Scientist: What surface does the nanobody cover on this KOW domain-containing protein from Streptomyces?

The target: MVGLITAGAVDAHLPLLTRTIQQRHRQVREKDAQRAMAAVPLGARVRINRTAVPQYLRGTTGTVTGFTGRKVEILLDRSHGRCGSCLVRVGPLSVDVLDPG

The starting nanobody: QVQLVESGGGLVQPRGSLRLSCAASGFISSFIAMSWYRQAPGKEREMVSTIFIRFPRTNYSDSVKGRFTISRDNAKNTVYLHMNSLKPEDTAVYYCNAASRDENPWGQGTQVTVSS

Co-folded model of the target and the binder:
Amino acid sequence: MVGLITAGAVDAHLPLLTRTIQQRHRQVREKDAQRAMAAVPLGARVRINRTAVPQYLRGTTGTVTGFTGRKVEILLDRSHGRCGSCLVRVGPLSVDVLDPG
Amino acid sequence: QVQLVESGGGLVQPRGSLRLSCAASGFISSFIAMSWYRQAPGKEREMVSTIFIRFPRTNYSDSVKGRFTISRDNAKNTVYLHMNSLKPEDTAVYYCNAASRDENPWGQGTQVTVSS
């Protein structure tokens, strides 16, 4: 397959191949996120990992307070600026479960 | 907006005890969690303890585990911080905070001073 692509033998099909690969990536990521969500219990101690989009959240710790849509709601331990115990929402793949404190 | 009022701070000797209170002007059951923070001069405000209102969970910073206990009284709309075995490094202004999706009020703070 890769050799045929690099040789230009499937150029007429590149739009379809691209869409198909992108759809499969989305399906795999969704399945992984669903599995990760199921592994995060309410009240768990967690760390927001390096995949979190807002960089200021990376490495912070908190407690799971709920779930909204496809995201985990977390009450952060640390306060910054105007918010005291900030409530944030991150994807479940951005959450690592710690032991209860 | 719900208002929080701290009380119970003061001057205490090392290894002494204090109980801080945080009285809310509304029902604390409307919040997800209530927390105690503290800020010593020249330091950032840090979390001390959090009590979750809707499920039986309490969290403590490592520096206070085994010495401090957070509790609540829903009938009085009050959260307590029972501080035992106090150390000079516990000297700070202690703040109450409550969190919900709608609001995140702070109290005015209460000074705790542990003499050396």

Colleague: A patch of strands and adjoining loops that mixes hydrophobic, polar and charged side chains. The structures are model-generated, and every binding effect is predicted from them, not measured. Numbering runs sequentially along each chain, without an antibody scheme.

Scientist: The first step is Phe55Val, in CDR2. How does it fare?

Colleague: It scores below the start. Phe55 rests against the target's Leu42, Gly43 and Thr65. Valine may be too short for that, but the variant has no reliable pose to inspect.

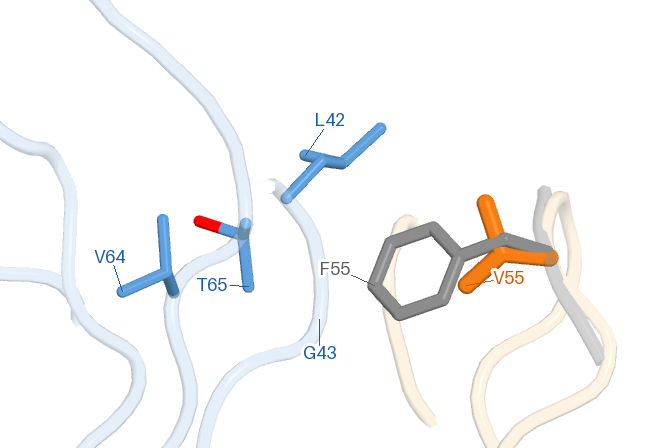
Phe55Val laid onto the earlier pose near Leu42, Gly43 and Thr65, with the old side chain gray, the new one orange and target residues blue. In every panel, a dashed line is a polar contact in that particular model; the description keeps to bonds found in a majority of the models.

Scientist: And Ser100Met, in CDR3?

Colleague: The predicted result is essentially unchanged, so serine stays. Both side chains only graze the target's Leu87, and the extra bulk seems to find little use.

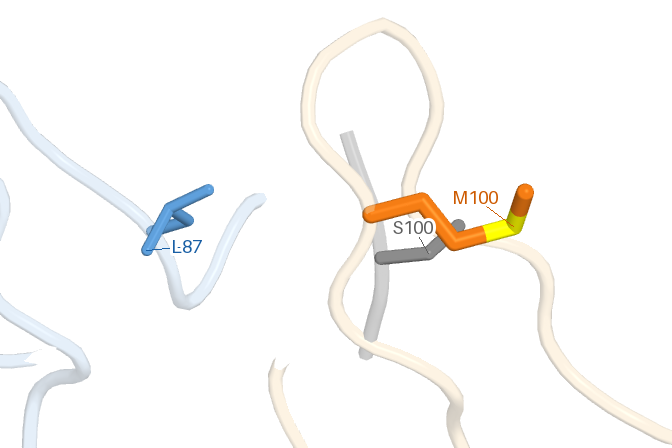
Ser100Met beside the target's Leu87.

Scientist: What about Ile32Arg, in CDR1?

Colleague: It is predicted to stabilize the complex and becomes the current lead. Arginine keeps isoleucine's packing against the target's Thr65 and Leu87 and adds a salt bridge to Glu73. Its long stem and charged tip appear to suit this mixed surface.

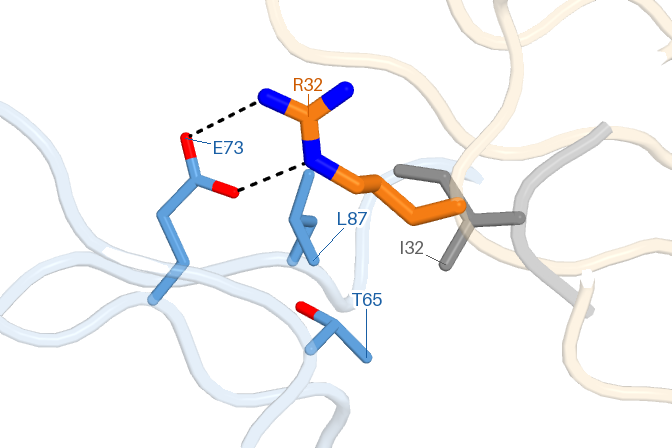
Ile32Arg with the target's Thr65, Glu73 and Leu87.

Scientist: Arg57Glu, in CDR2?

Colleague: A predicted loss. Arg57 donates a hydrogen bond to the backbone of the target's Gly43. Glutamate cannot, and it finds no lasting contact, even with the target's positive Arg45 nearby.

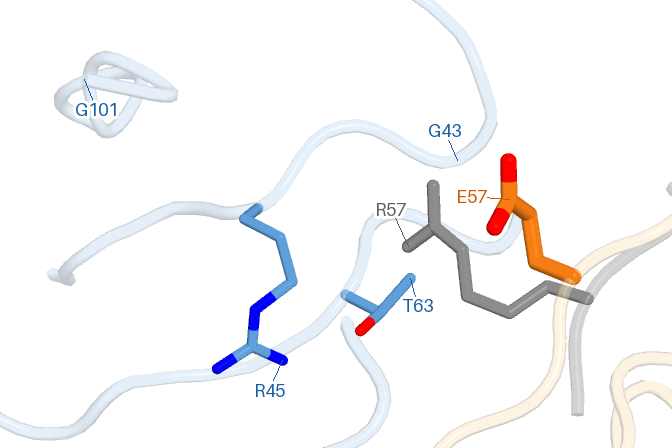
Arg57Glu near the target's Gly43, Arg45 and Thr63.

Scientist: How about Phe55Tyr/Arg101Asp?

Colleague: The pair scores far below the current lead, with no dependable pose. Phe55 packs against the target's Leu42, Gly43 and Thr63, while Arg101, in CDR3, forms a salt bridge with Glu73. Aspartate could repel that glutamate, but the two effects can't be separated.

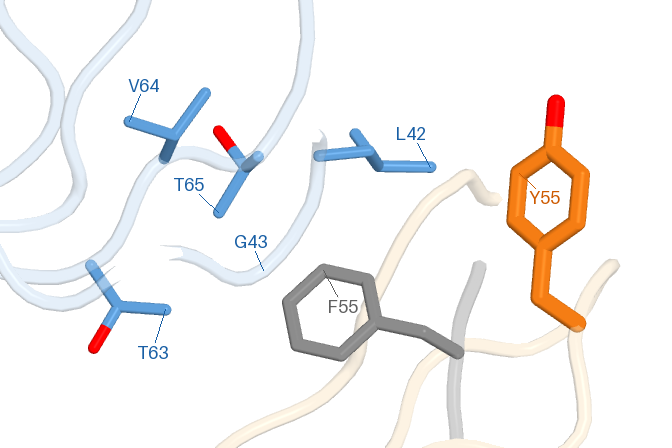
Phe55Tyr near the target's Leu42, Gly43 and Thr63.

Scientist: What does Asn97Asp do, at the base of CDR3?

Colleague: The modelled interface deteriorates. Asparagine just brushes the target's Gly84, whereas aspartate hydrogen-bonds to the backbone and side chain of Ser85. Those added contacts don't explain the loss.

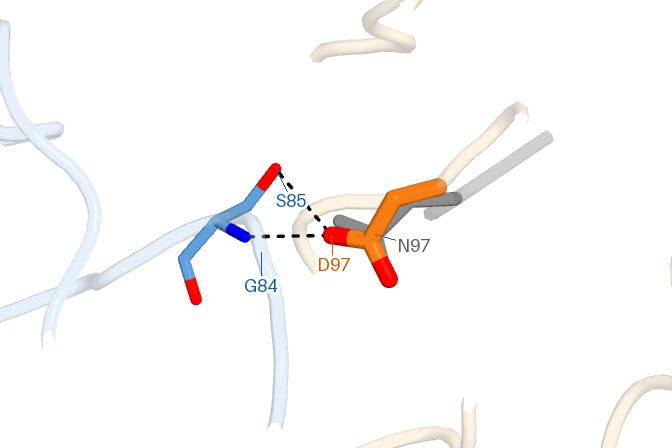
Asn97Asp with the target's Gly84 and Ser85.

Scientist: And Arg32Gln?

Colleague: A large predicted loss. The salt bridge goes, the pose shifts, and glutamine only skims the target's Thr65, Glu73 and Leu87. It seems to offer neither arginine's charge nor the packing that both arginine and isoleucine provide.

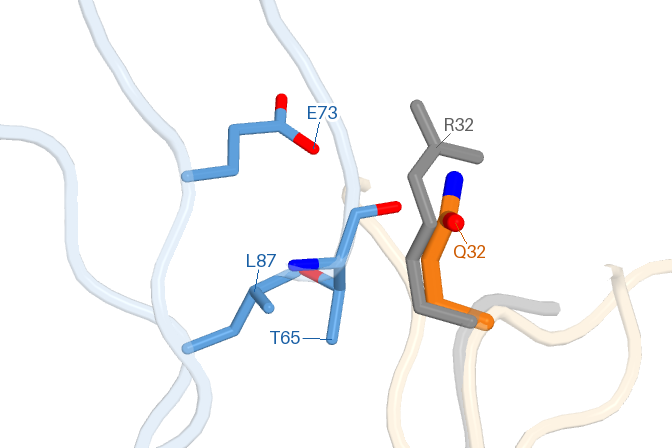
Arg32Gln with the target's Thr65, Glu73 and Leu87.

Scientist: Arg57Lys?

Colleague: It scores level with the current lead, which keeps arginine. Lysine trades the backbone hydrogen bond for packing against the target's Gly43 and Thr63, and the binder's Asn59 gains a hydrogen bond to Thr63. The original bond looks replaceable.

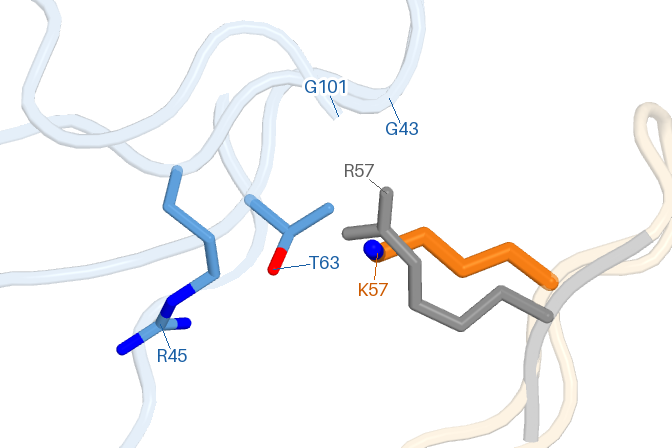
Arg57Lys near the target's Gly43, Arg45 and Thr63.

Scientist: What happens with Arg54Leu, in CDR2?

Colleague: It is predicted to destabilize the complex. Arginine lightly touches the target's Leu42 and Thr65, leucine only Thr65. The binder's Arg101 also loses its packing on the target's Thr68, so the cost may be indirect.

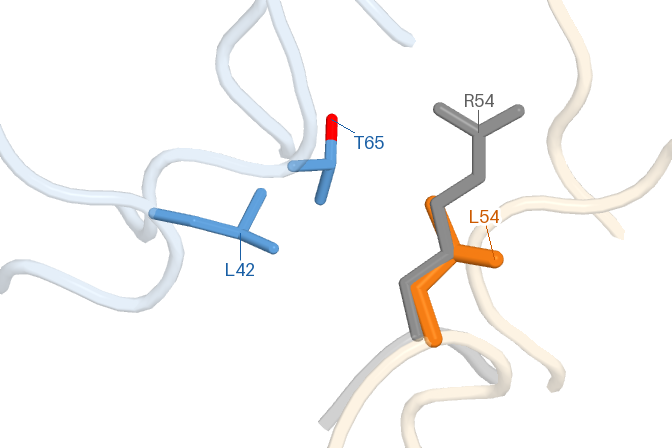
Arg54Leu beside the target's Leu42 and Thr65.

Scientist: And Asn97Gly?

Colleague: It scores below the current lead. The faint contact with the target's Gly84 disappears. Since aspartate also loses despite adding contacts, asparagine may matter for the shape of CDR3.

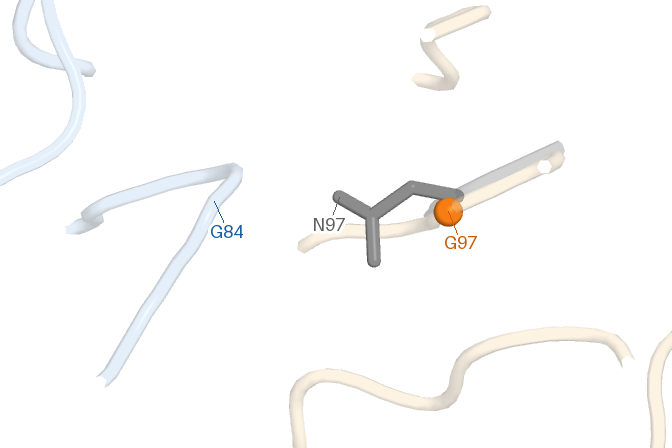
Asn97Gly near the target's Gly84.

Scientist: How does Arg57Met do?

Colleague: The modelled interface deteriorates. Methionine lies against the target's Thr63 but gives up the hydrogen bond to Gly43. With lysine tolerated and glutamate not, a long, positive side chain seems preferred.

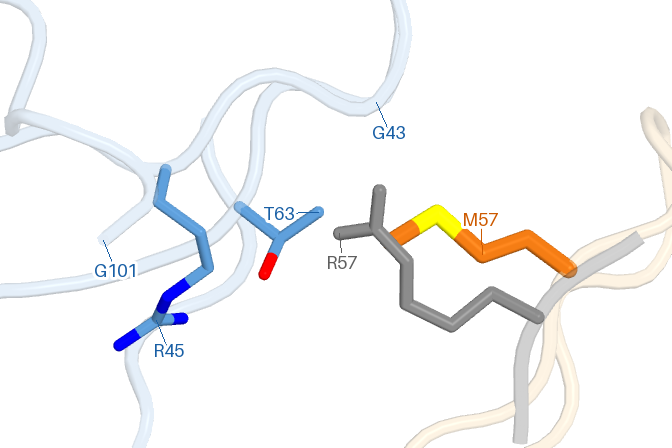
Arg57Met near the target's Gly43, Arg45 and Thr63.

Scientist: Phe55Asp?

Colleague: A predicted loss. Aspartate gives up the ring's packing on the target's Leu42, Gly43 and Thr63, hardly reaching Leu42. The pose shifts, and new framework contacts, including a salt bridge from the binder's Glu46 to the target's Arg78, don't compensate. A short, charged group probably suits that leucine poorly.

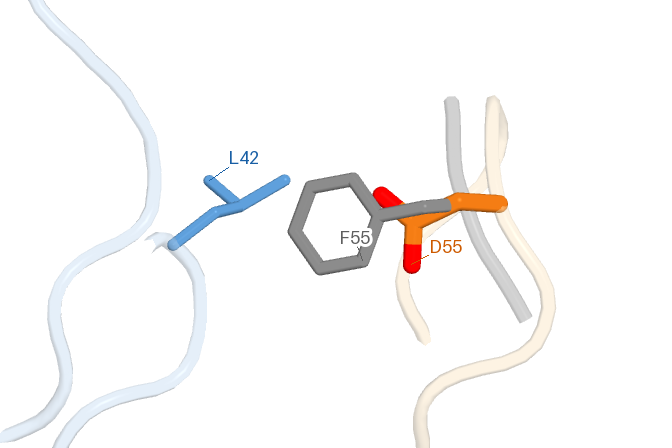
Phe55Asp near the target's Leu42, with the old binder laid onto the new pose.

Scientist: What about Phe55His/Asn104Gly?

Colleague: The modelled interface deteriorates sharply, and no trustworthy pose emerges. Histidine is more polar than Phe55, and glycine removes the CDR3 side chain that hydrogen-bonds to the backbone of the target's Gly84. Either could contribute.

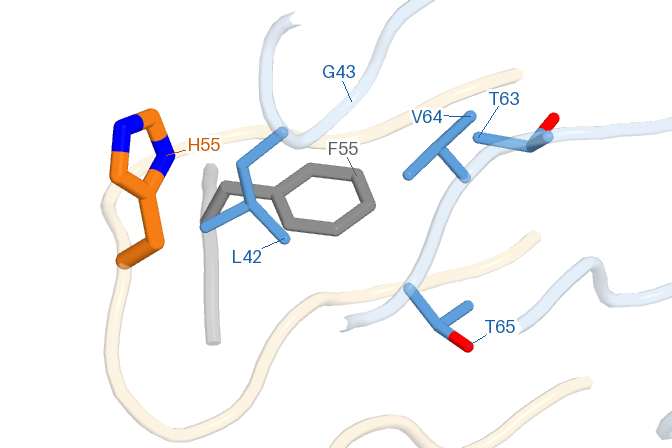
Phe55His near the target's Leu42, Gly43 and Thr63.

Scientist: And Phe55Asn/Asn104Thr?

Colleague: Another large predicted loss, again without a settled pose. The same hydrophobic packing and hydrogen bond are at stake, and neither substitution can be singled out.

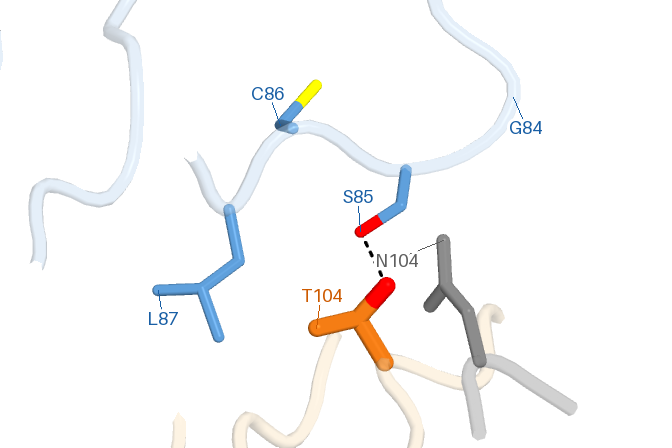
Asn104Thr near the target's Gly84, Ser85, Cys86 and Leu87.

Scientist: What does Thr50Leu do, at the start of CDR2?

Colleague: The modelled interface improves, making this the current lead. Threonine scarcely reaches the target's Leu75, while the larger, nonpolar leucine packs against both Leu75 and Thr63, plausibly filling a gap. The pose shifts too: the binder's Tyr37 gains contacts with the target's Leu76 backbone and Cys86, while Arg32 leaves the target's Thr65 and Leu87 for Gly66.

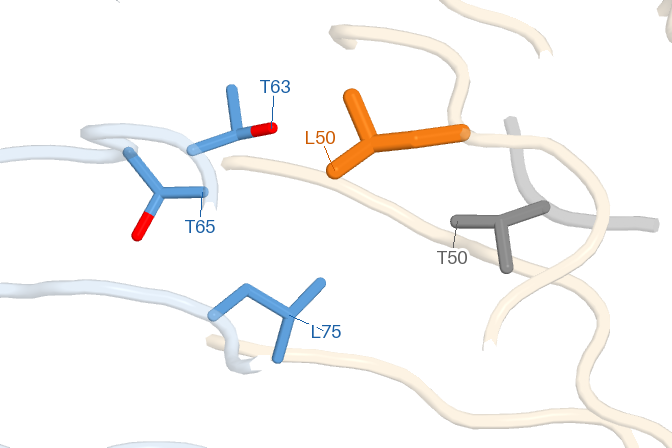
Thr50Leu with the target's Thr63, Thr65 and Leu75.

Scientist: Phe55Ile?

Colleague: It scores about the same, so the current lead stands. In this pose phenylalanine packs only against the target's Leu42, and isoleucine does likewise. A ring seems unnecessary here, though the smaller valine loses in the starting design.

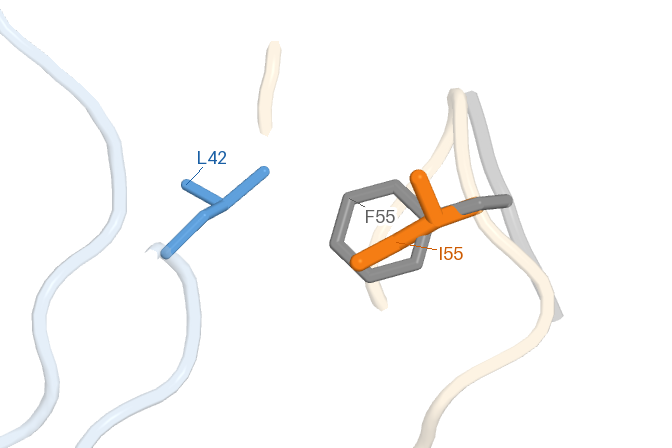
Phe55Ile beside the target's Leu42.

Scientist: How about Leu50Thr/Arg57Phe?

Colleague: It is predicted to destabilize the complex severely. Threonine surrenders leucine's packing on the target's Thr63 and Leu75. Phenylalanine cannot make the hydrogen bond that Arg57 now gives the target's Leu42 backbone. Earlier steps suggest both cost something.

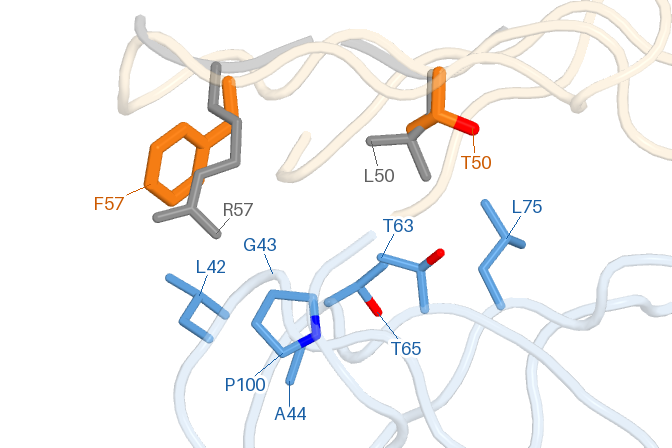
Leu50Thr/Arg57Phe with the target's Leu42, Gly43, Thr63 and Leu75.

Scientist: And Phe52Leu/Phe55Ile, both in CDR2?

Colleague: A predicted gain, and the pair becomes the current lead. Phe52 lies against the target's Gly43, Thr63 and Thr65, whereas leucine meets Leu42 and Thr65. Position 55 stays on the target's Leu42, and the binder's Arg57 and Asn59 gain hydrogen bonds to Gly43 and Thr63. Phe55Ile alone is neutral, which points to Phe52Leu, by itself or in combination. The smaller side chain may let the loop settle better.

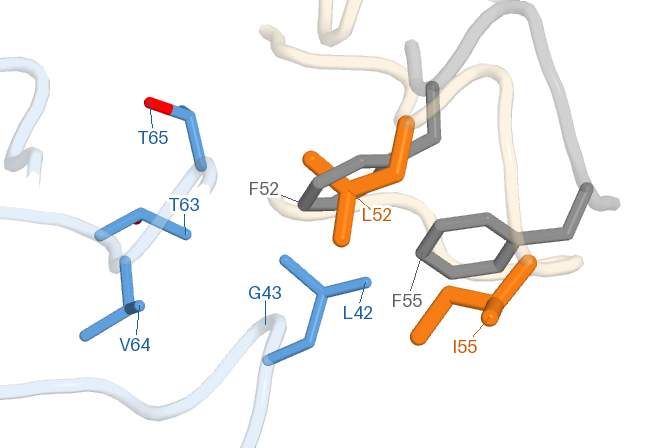
Phe52Leu/Phe55Ile with the target's Leu42, Gly43, Thr63 and Thr65.

Scientist: Which design comes out best overall?

Colleague: That one, carrying Ile32Arg/Thr50Leu/Phe52Leu/Phe55Ile. It scores far above the start, although its predicted interface is only moderately confident.

Its sequence: QVQLVESGGGLVQPRGSLRLSCAASGFISSFRAMSWYRQAPGKEREMVSLILIRIPRTNYSDSVKGRFTISRDNAKNTVYLHMNSLKPEDTAVYYCNAASRDENPWGQGTQVTVSS

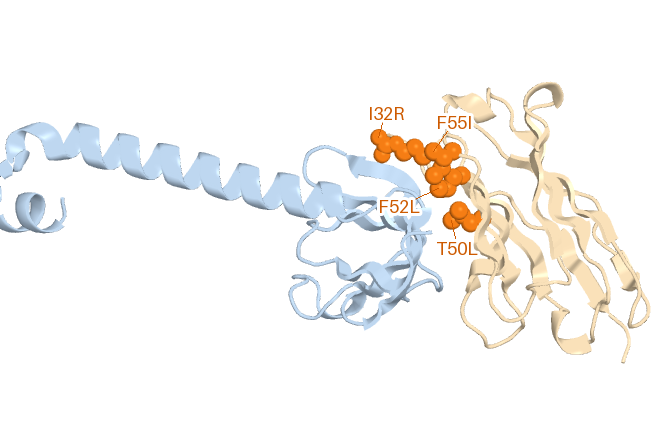
The whole final complex, with the target pale blue, the binder pale orange and side chains that differ from the start as orange spheres.

Scientist: So what does this target want from a binder?

Colleague: The predictions favor hydrophobic packing bordered by long, positive side chains. They favor leucine at binder position 50 against the target's Thr63 and Leu75, leucine at 52 against Leu42 and Thr65, and isoleucine or phenylalanine at 55 against Leu42. Position 32 does best with arginine, which pairs with the target's Glu73 and finally also hydrogen-bonds to Thr68 and the Phe67 backbone. Position 57 prefers arginine or lysine near the target's Gly43.

The binder's Tyr37, Arg45, Glu46, Met47 and Trp106 form a framework patch against the target's stretch from Leu75 to Ser79 and its Cys86, though no step tests them. The predictions also favor keeping the binder's Arg54 and Asn97, despite their sparse contacts. They disfavor glutamine at 32, valine or aspartate at 55, and glutamate or methionine at 57. Changes at 101 and 104 appear only in losing pairs, so they call for caution.